Our target is an ABM domain-containing protein from Hyphomicrobiales, with this sequence: MQSKVIELVSFSLKPSADPGAFLSDNAAVEAFCRGQEGFVSRRLSRDDNGGWVDCVEWESMEAAQAAAKAIGKAEGVGPWLAAIDMDGLAMRHLTVQAAL

Our starting binder is this nanobody, numbered sequentially along its chain: QVQLVESGGGVVQPGRSLRLSCAASGSASIFGTMGWYRQAPGKQRELVASINTLSGRTNYADSVKGRFTISRDNSKNTMYLQMNSLKPEDTAVYYCYAPEFDWFNPGSPDGETYWGQGTQVTVSS

Co-folded model of the target and the binder:
């Protein structure tokens, strides 16, 4: 039985990016995720200071890795990815130890 | 798969300019470090210029600094190499390249590299 994985990504948008457009562009990422083998769930959240967190649950690390290699080619996701300030992005993959 | 198509090569006199273009597949976006290598007859392929499409950072070979400029049009998914003050030693086949994007390492490609088919640049009298 494979351990489930949480992909936790924190970031800010580029100064030139429009948060409203970013949320509209997110629909392409939602469609991508639904099509990925091993996708479980996703929550995209924002704090009051322009910080964002994308929290994705995968059935396995292999599923997360496969999605990571595929997302750059997915239809419509380019603008969403391009809005992110990659210099400040932090990403962690955590193996689920307990769940309710 | 990403497909890369180069254009803009040709035969020019020393001191003249050329602009190379590298277009990626129509709907695909290229993220990460992409750029140009060149290979002259009997020599190994060498890096000419690169640009990180997310950060905008550029690198140039010492032999082309101040003469060549790499740029990208995000809206057209196209990369350009402006080559000014061309010299006979710039004669080579120029290849564009792009890495496979990997979200786990968005600033540093860790997958396979896609190459164009090459475009010939010849600088001679």
């Amino acid at each position: 039985m494979q351990s489930k994985v949480i992909e936790l990504v924190s970031f800010s948008l580029k100064p030139s990016a429009d948060p409203g457009a970013f949320l509209s562009d997110n629909a392409a990422v939602e469609a991508f995720c639904r099509g990925q083998e091993g996708f479980v769930s996703r929550r995209l959240s924002r704090d009051d200071n322009g910080g964002w967190v994308d929290c994705v649950e995968w059935e396995s690390m292999e599923a997360a890795q496969a999605a990571a290699k595929a997302i750059g080619k997915a239809e419509g996701v380019g603008p969403w990815l391009a809005a992110i300030d990659m210099d400040g992005l932090a990403m962690r993959h955590l193996t689920v130890q307990a769940a309710l | 798969q990403v497909q890369l198509v180069e254009s803009g090569g040709g035969v020019v006199q020393p001191g003249r300019s050329l602009r190379l273009s590298c277009a990626a597949s129509g709907s695909a976006s290229i993220f990460g470090t992409m750029g140009w290598y060149r290979q002259a007859p009997g020599k190994q392929r060498e890096l000419v210029a690169s640009i990180n499409t997310l950060s905008g950072r550029t690198n140039y070979a010492d032999s082309v600094k101040g003469r060549f400029t790499i740029s990208r049009d995000n809206s057209k998914n196209t990369m350009y190499l402006q080559m000014n003050s061309l010299k006979p030693e710039d004669t080579a086949v120029y290849y564009c390249y792009a890495p496979e994007f990997d979200w786990f390492n968005p600033g540093s490609p860790d997958g396979e590299t896609y190459w164009g088919q090459g475009t010939q640049v010849t600088v001679s009298s």

The structures are predicted, and every judgment of binding is computed from their interfaces rather than measured.

We begin with L54F, in the binder's CDR2, and the modelled interaction gets stronger. The leucine rests against target M86 and makes a backbone hydrogen bond to target K14, while the phenylalanine keeps only the M86 contact. A broad aromatic ring may simply fit the methionine better. This variant becomes the parent, the best design so far, on which we build.

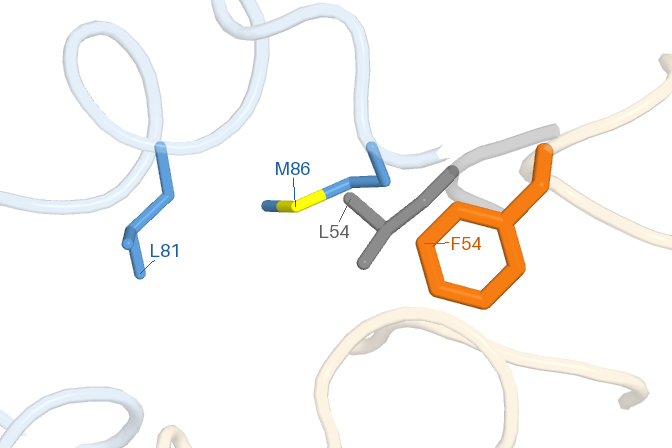
Binder mutation L54F beside target L81 and M86, with the old side chain gray, the new one orange and target residues blue. These views use one predicted model apiece and draw its polar contacts as dashes; the discussion ignores those that don't recur across predictions.

Next we combine S29G, D102Y and F104L, and the variant is predicted to bind far worse. In the parent, S29 shares a backbone hydrogen bond with target G72, D102 forms a salt bridge with target K69, and F104 lies against target M61, A64, Q65, A68 and H93. The variant cannot be placed reliably on the target, so we cannot tell which change matters. We keep the parent.

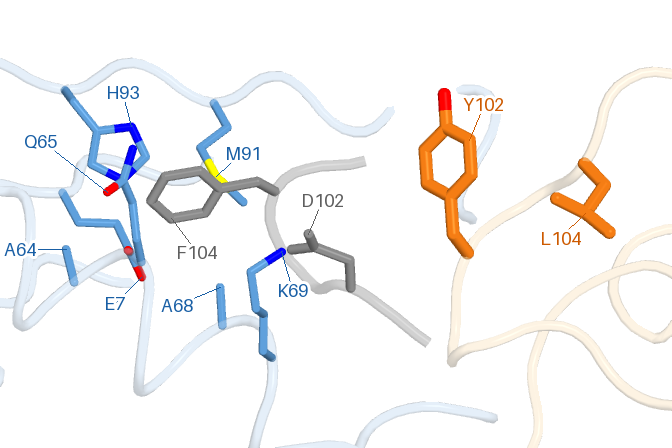
F104L and D102Y laid onto the parent's pose, near target residues including Q65, A68, K69 and H93.

With S29T, I30V and G107F, predicted binding improves. The backbone hydrogen bond to target G72 passes from binder position 29 to V30, which also nestles against target G72 and L81. In CDR3, F107 reaches target M86, where glycine had no lasting contact. Other contacts shift too: binder F54 gains target L81 as binder F31 loses it. Added hydrophobic coverage is a plausible explanation, though we cannot credit any single mutation. All three go forward.

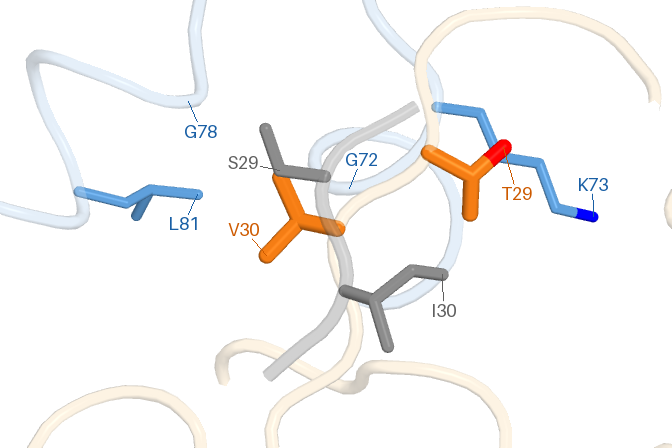
I30V and S29T beside target G72, K73, G78 and L81.

Now take D102F, W103Y and Y114R. Together they are predicted to be severely damaging. The parent's W103 sits among target V9, A68, W80, L81, M86, L89 and M91 and hydrogen-bonds to target E7. Tyrosine may fill that largely hydrophobic pocket less well, and a phenylalanine at binder position 102 cannot form the salt bridge to target K69. With no dependable pose for the variant, these remain guesses, and the parent stays.

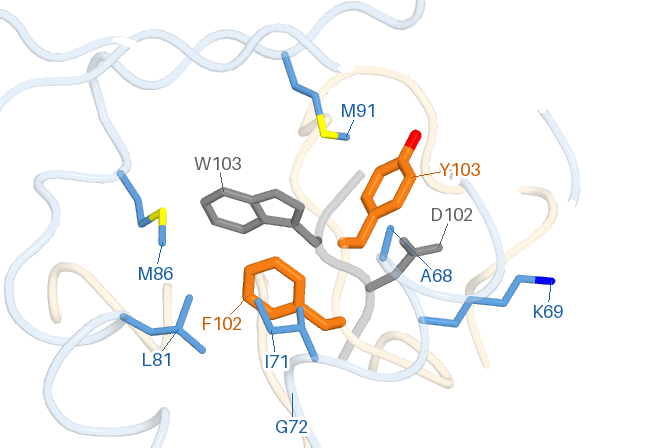
W103Y and D102F among target A68, K69, I71, G72, L81, M86 and M91.

The variant carrying A28T, N52H and S55T is predicted to bind better. Binder position 28 only grazes the target before and after, position 52 makes no consistent contact, and T55 now brushes target M86 and D87. Binder F104 actually loses its contact with target M61. The contacts do not explain the gain, but this is our new parent.

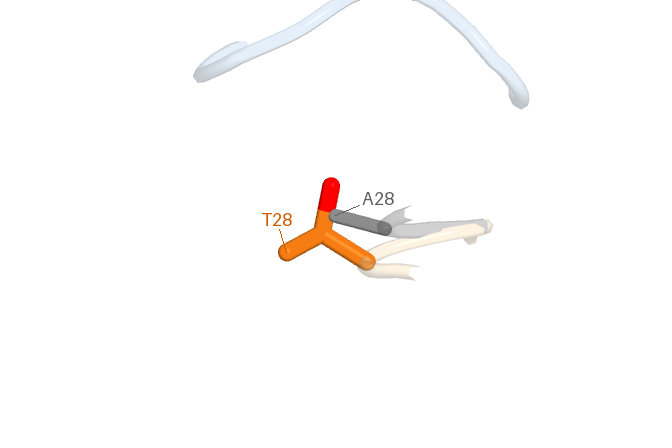
A28T on the binder, with no target residue close enough to draw.

What about F54D, R57N and F107W? The modelled interaction gets much weaker. D54 gains a salt bridge with target K14 but gives up the ring's contacts with target L81 and M86, and N57 loses the salt bridge to target D87. W107 hydrogen-bonds to the backbone of target M86 and leans on target L89. The new polar contacts apparently fail to make up for what is lost, and we discard the set.

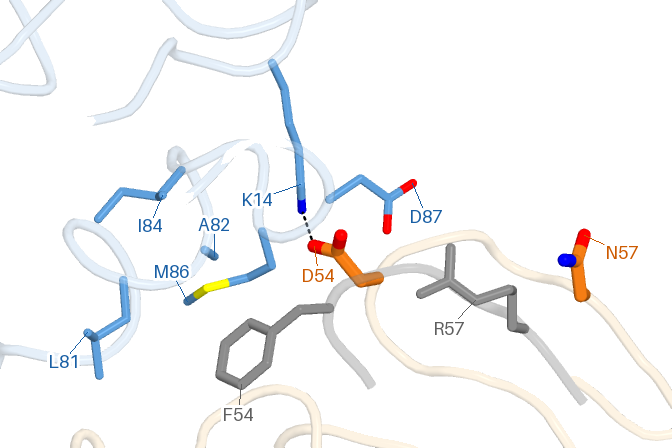
F54D and R57N near target K14, L81, A82, I84, M86 and D87.

Pairing F104R with P109E is predicted to be advantageous. R104 keeps most of the phenylalanine's contacts, lying along target Q65, A68, M91 and H93, while binder position 109 stays clear of the target. Arginine's long stem and charged tip may suit this partly polar surface, although the pair is never separated. Notice that the gain comes even as binder D102 loses its salt bridge to target K69. We keep both mutations.

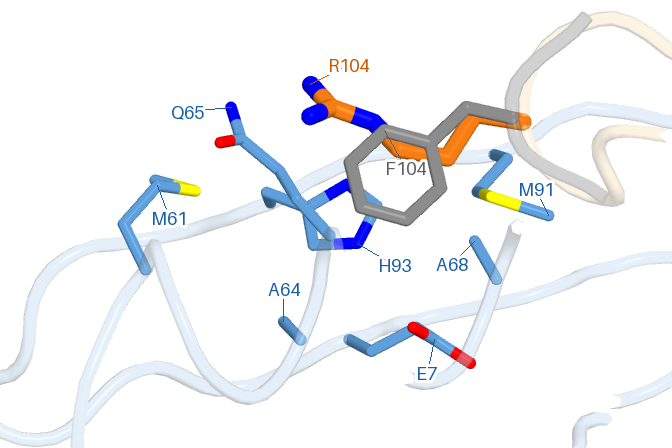
F104R with target E7, M61, A64, Q65, A68, M91 and H93.

When we introduce T33F, P99I and Y114D, the modelled interaction strengthens. None of the new residues holds a contact with the target, and the old Y114 only skimmed target K73. Elsewhere, binder F101 and P106 settle onto target M86, while contacts from F101 to target G72 and from binder W103 to target I71 drop away. The effect may be indirect, perhaps through the shape of CDR3. This variant takes over as parent.

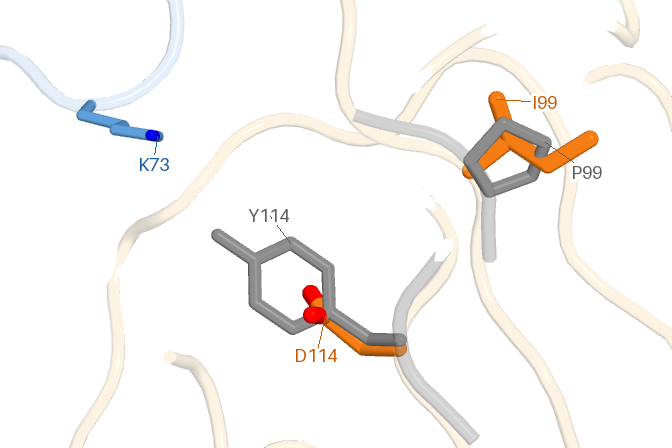
Y114D and P99I, shown with target K73.

T55V, P106L and E112R give a variant predicted to bind much worse. Locally, little looks amiss: V55 meets target D87, L106 keeps proline's contact with target M86, and position 112 loses only a glancing touch on target K73. But binder W103 loses target I84, and binder R104 loses target M91 and H93. Removing a rigid proline could unsettle the loop, though the other mutations may contribute. None is retained.

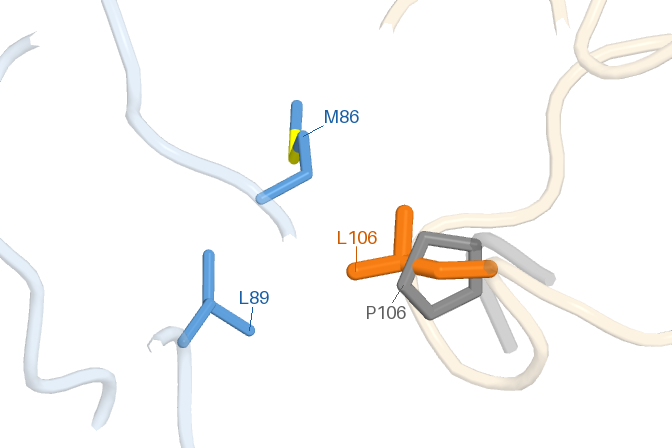
P106L beside target M86 and L89.

Here P106L comes with D102E and F107I, and predicted binding falls sharply. E102 rests against target K69 and L106 reaches target M86 and L89, but I107 loses the phenylalanine's hold on target M86 and D87. Binder W103 again loses target I84, and binder R104 slips off target Q65 and A68. Both variants containing P106L thus disturb neighbouring contacts, which suggests a structural role for the proline without proving it. The parent stands.

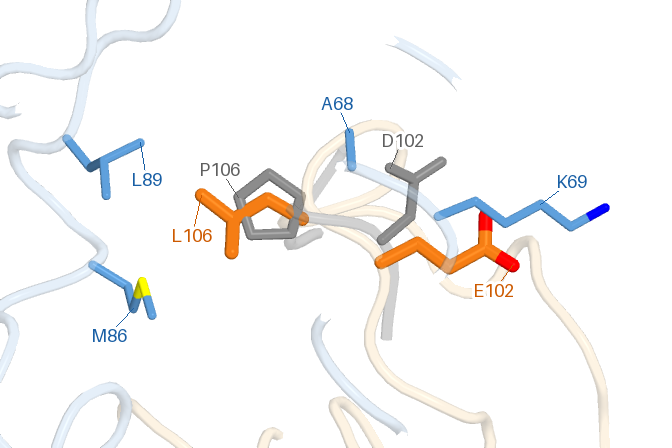
P106L and D102E with target A68, K69, M86 and L89.

The single mutation F54Y is predicted to be highly damaging. Tyrosine preserves the backbone hydrogen bond to target K14 and the contacts with target L81 and M86, and adds target A82, while binder V30 loses target L81. Those changes hardly account for so large a drop. One possibility is that the added hydroxyl is costly to bury against this nonpolar patch. We stay with phenylalanine.

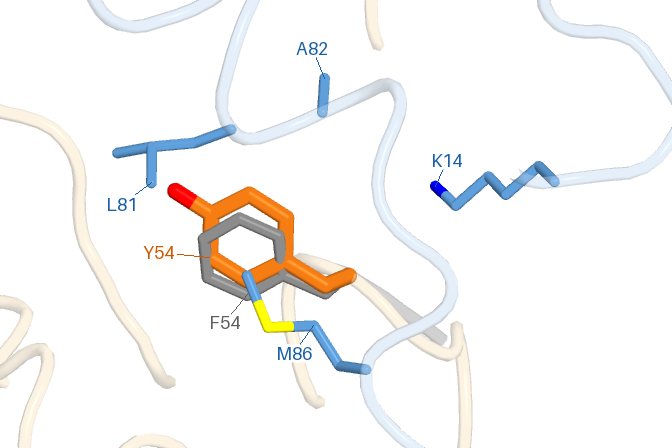
F54Y beside target K14, L81, A82 and M86.

With F101L and F107W, the modelled interaction gets weaker. The parent's F101 presses against target I71, L81 and M86, whereas the smaller leucine makes only fleeting contacts. W107 trades its packing against target M86 and D87 for a hydrogen bond to the M86 backbone and contact with target L89. Binder W103 also loses target V9 and W80. The hydrophobic centre seems less well filled, and we adopt neither mutation.

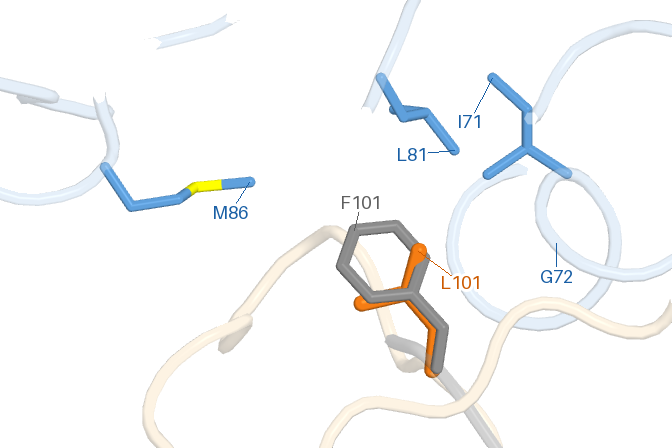
F101L among target I71, G72, L81 and M86.

Consider T29L, D102Q and F107Y, a combination predicted to bind far worse. L29 gains contact with target K73, and Y107 keeps the ring's packing while adding hydrogen bonds to target D87. However, Q102 loses aspartate's light touch on target A68 and K69, binder W103 loses its backbone hydrogen bond with target A68, and binder R104 leaves target Q65. Poorer seating of CDR3 on that helix may outweigh the additions. The parent is unchanged.

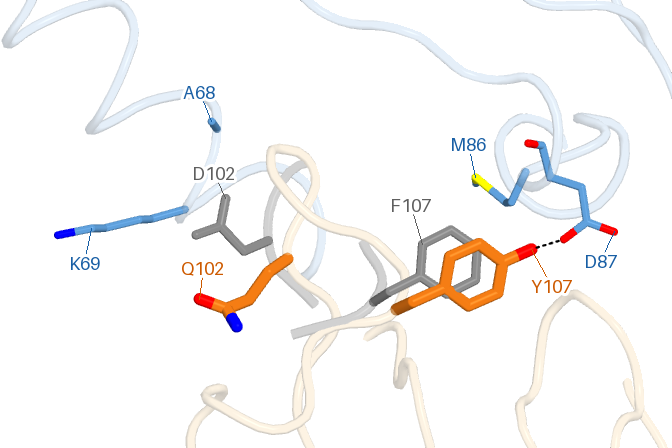
F107Y and D102Q near target A68, K69, M86 and D87.

On its own, F101Y weakens the modelled interaction. Tyrosine touches the same target residues as phenylalanine, I71, L81 and M86, yet binder W103 and P106 both lose contact with target M86. We can infer that the hydroxyl is awkward in this closely packed, nonpolar cluster and displaces its neighbours. F101 stays.

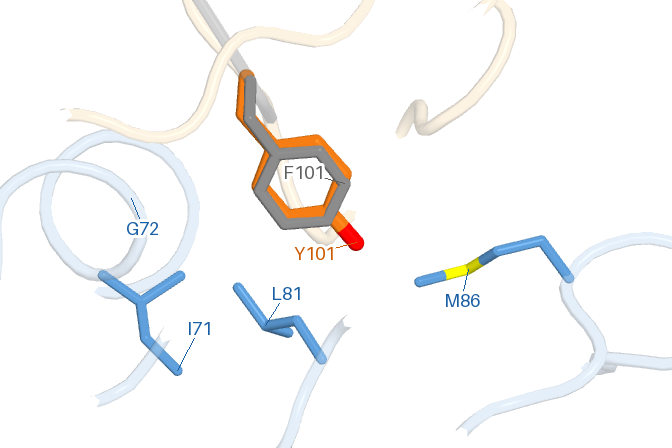
F101Y with target I71, G72, L81 and M86.

Putting T55Y, E100Y and F101W together makes the modelled interaction far weaker. Y55 adds packing and hydrogen bonds at target M86 and D87. Y100 touches target K73 but cannot replace glutamate's salt bridge, and W101 meets target G72 and M86 while losing target I71 and L81. Binder P106 and F107 both come off target M86, and binder F54 loses its bond to target K14. The larger rings may be crowding the interface, and we leave them behind.

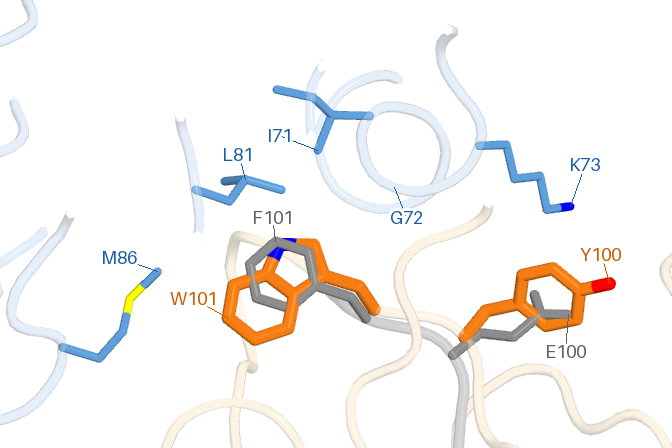
F101W and E100Y beside target I71, G72, K73, L81 and M86.

R57E reverses a charge in CDR2 and is predicted to be very damaging. Arginine forms a salt bridge with target D87, whereas glutamate finds no stable partner and is probably repelled by that aspartate. Because the mutation comes alone, it points directly to the value of R57, and it agrees with the earlier variant containing R57N. We keep the arginine.

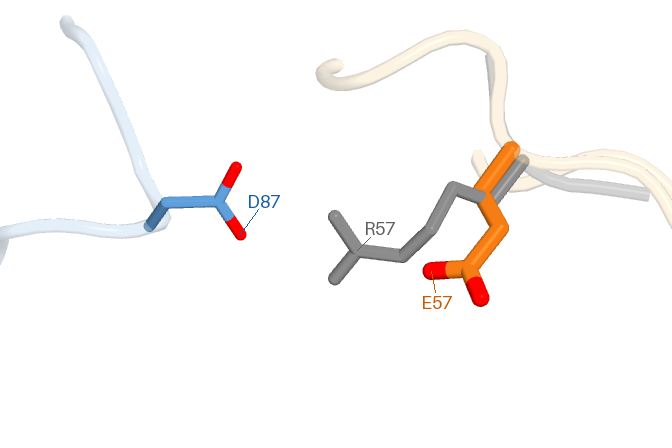
R57E shown with target D87.

The best design overall is therefore the parent we reached with T33F, P99I and Y114D, which also carries A28T, S29T, I30V, N52H, L54F, S55T, F104R, G107F and P109E. Its interface is modelled with confidence, and it is predicted to bind far better than the starting nanobody.

Here is its sequence: QVQLVESGGGVVQPGRSLRLSCAASGSTTVFGFMGWYRQAPGKQRELVASIHTFTGRTNYADSVKGRFTISRDNSKNTMYLQMNSLKPEDTAVYYCYAIEFDWRNPFSEDGETDWGQGTQVTVSS

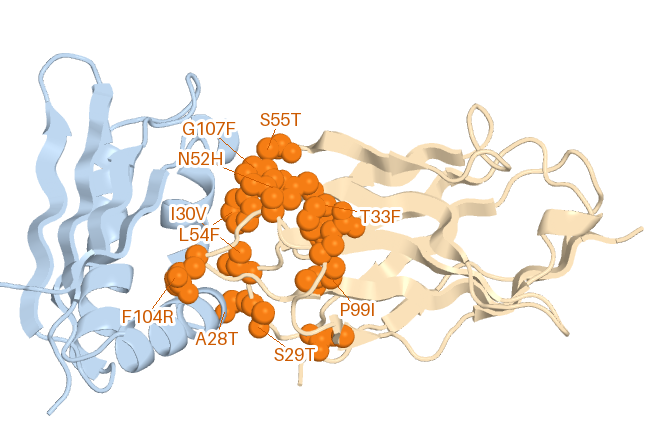
The whole final complex, with the target pale blue, the binder pale orange and side chains that differ from the start as orange spheres.

So what does this target want? The predictions favor hydrophobic coverage around target L81 and M86, supplied by binder F54, F101, W103 and F107, with V30 adding a backbone hydrogen bond to target G72. Phenylalanine is the preferred residue among those tried at binder positions 54 and 101, where single mutations support it. The case for W103, P106 and F107 rests on their contacts and on combined mutations.

Around that centre, the predictions favor complementary charges: binder R57 opposite target D87 and, less directly tested, binder E100 opposite target K73. Binder position 104 accommodates a long arginine along target Q65, A68, M91 and H93. They disfavor an acid at binder position 57, a ring hydroxyl at 54 or 101, and combinations that gain hydrogen bonds at the edge while loosening the packing of CDR3.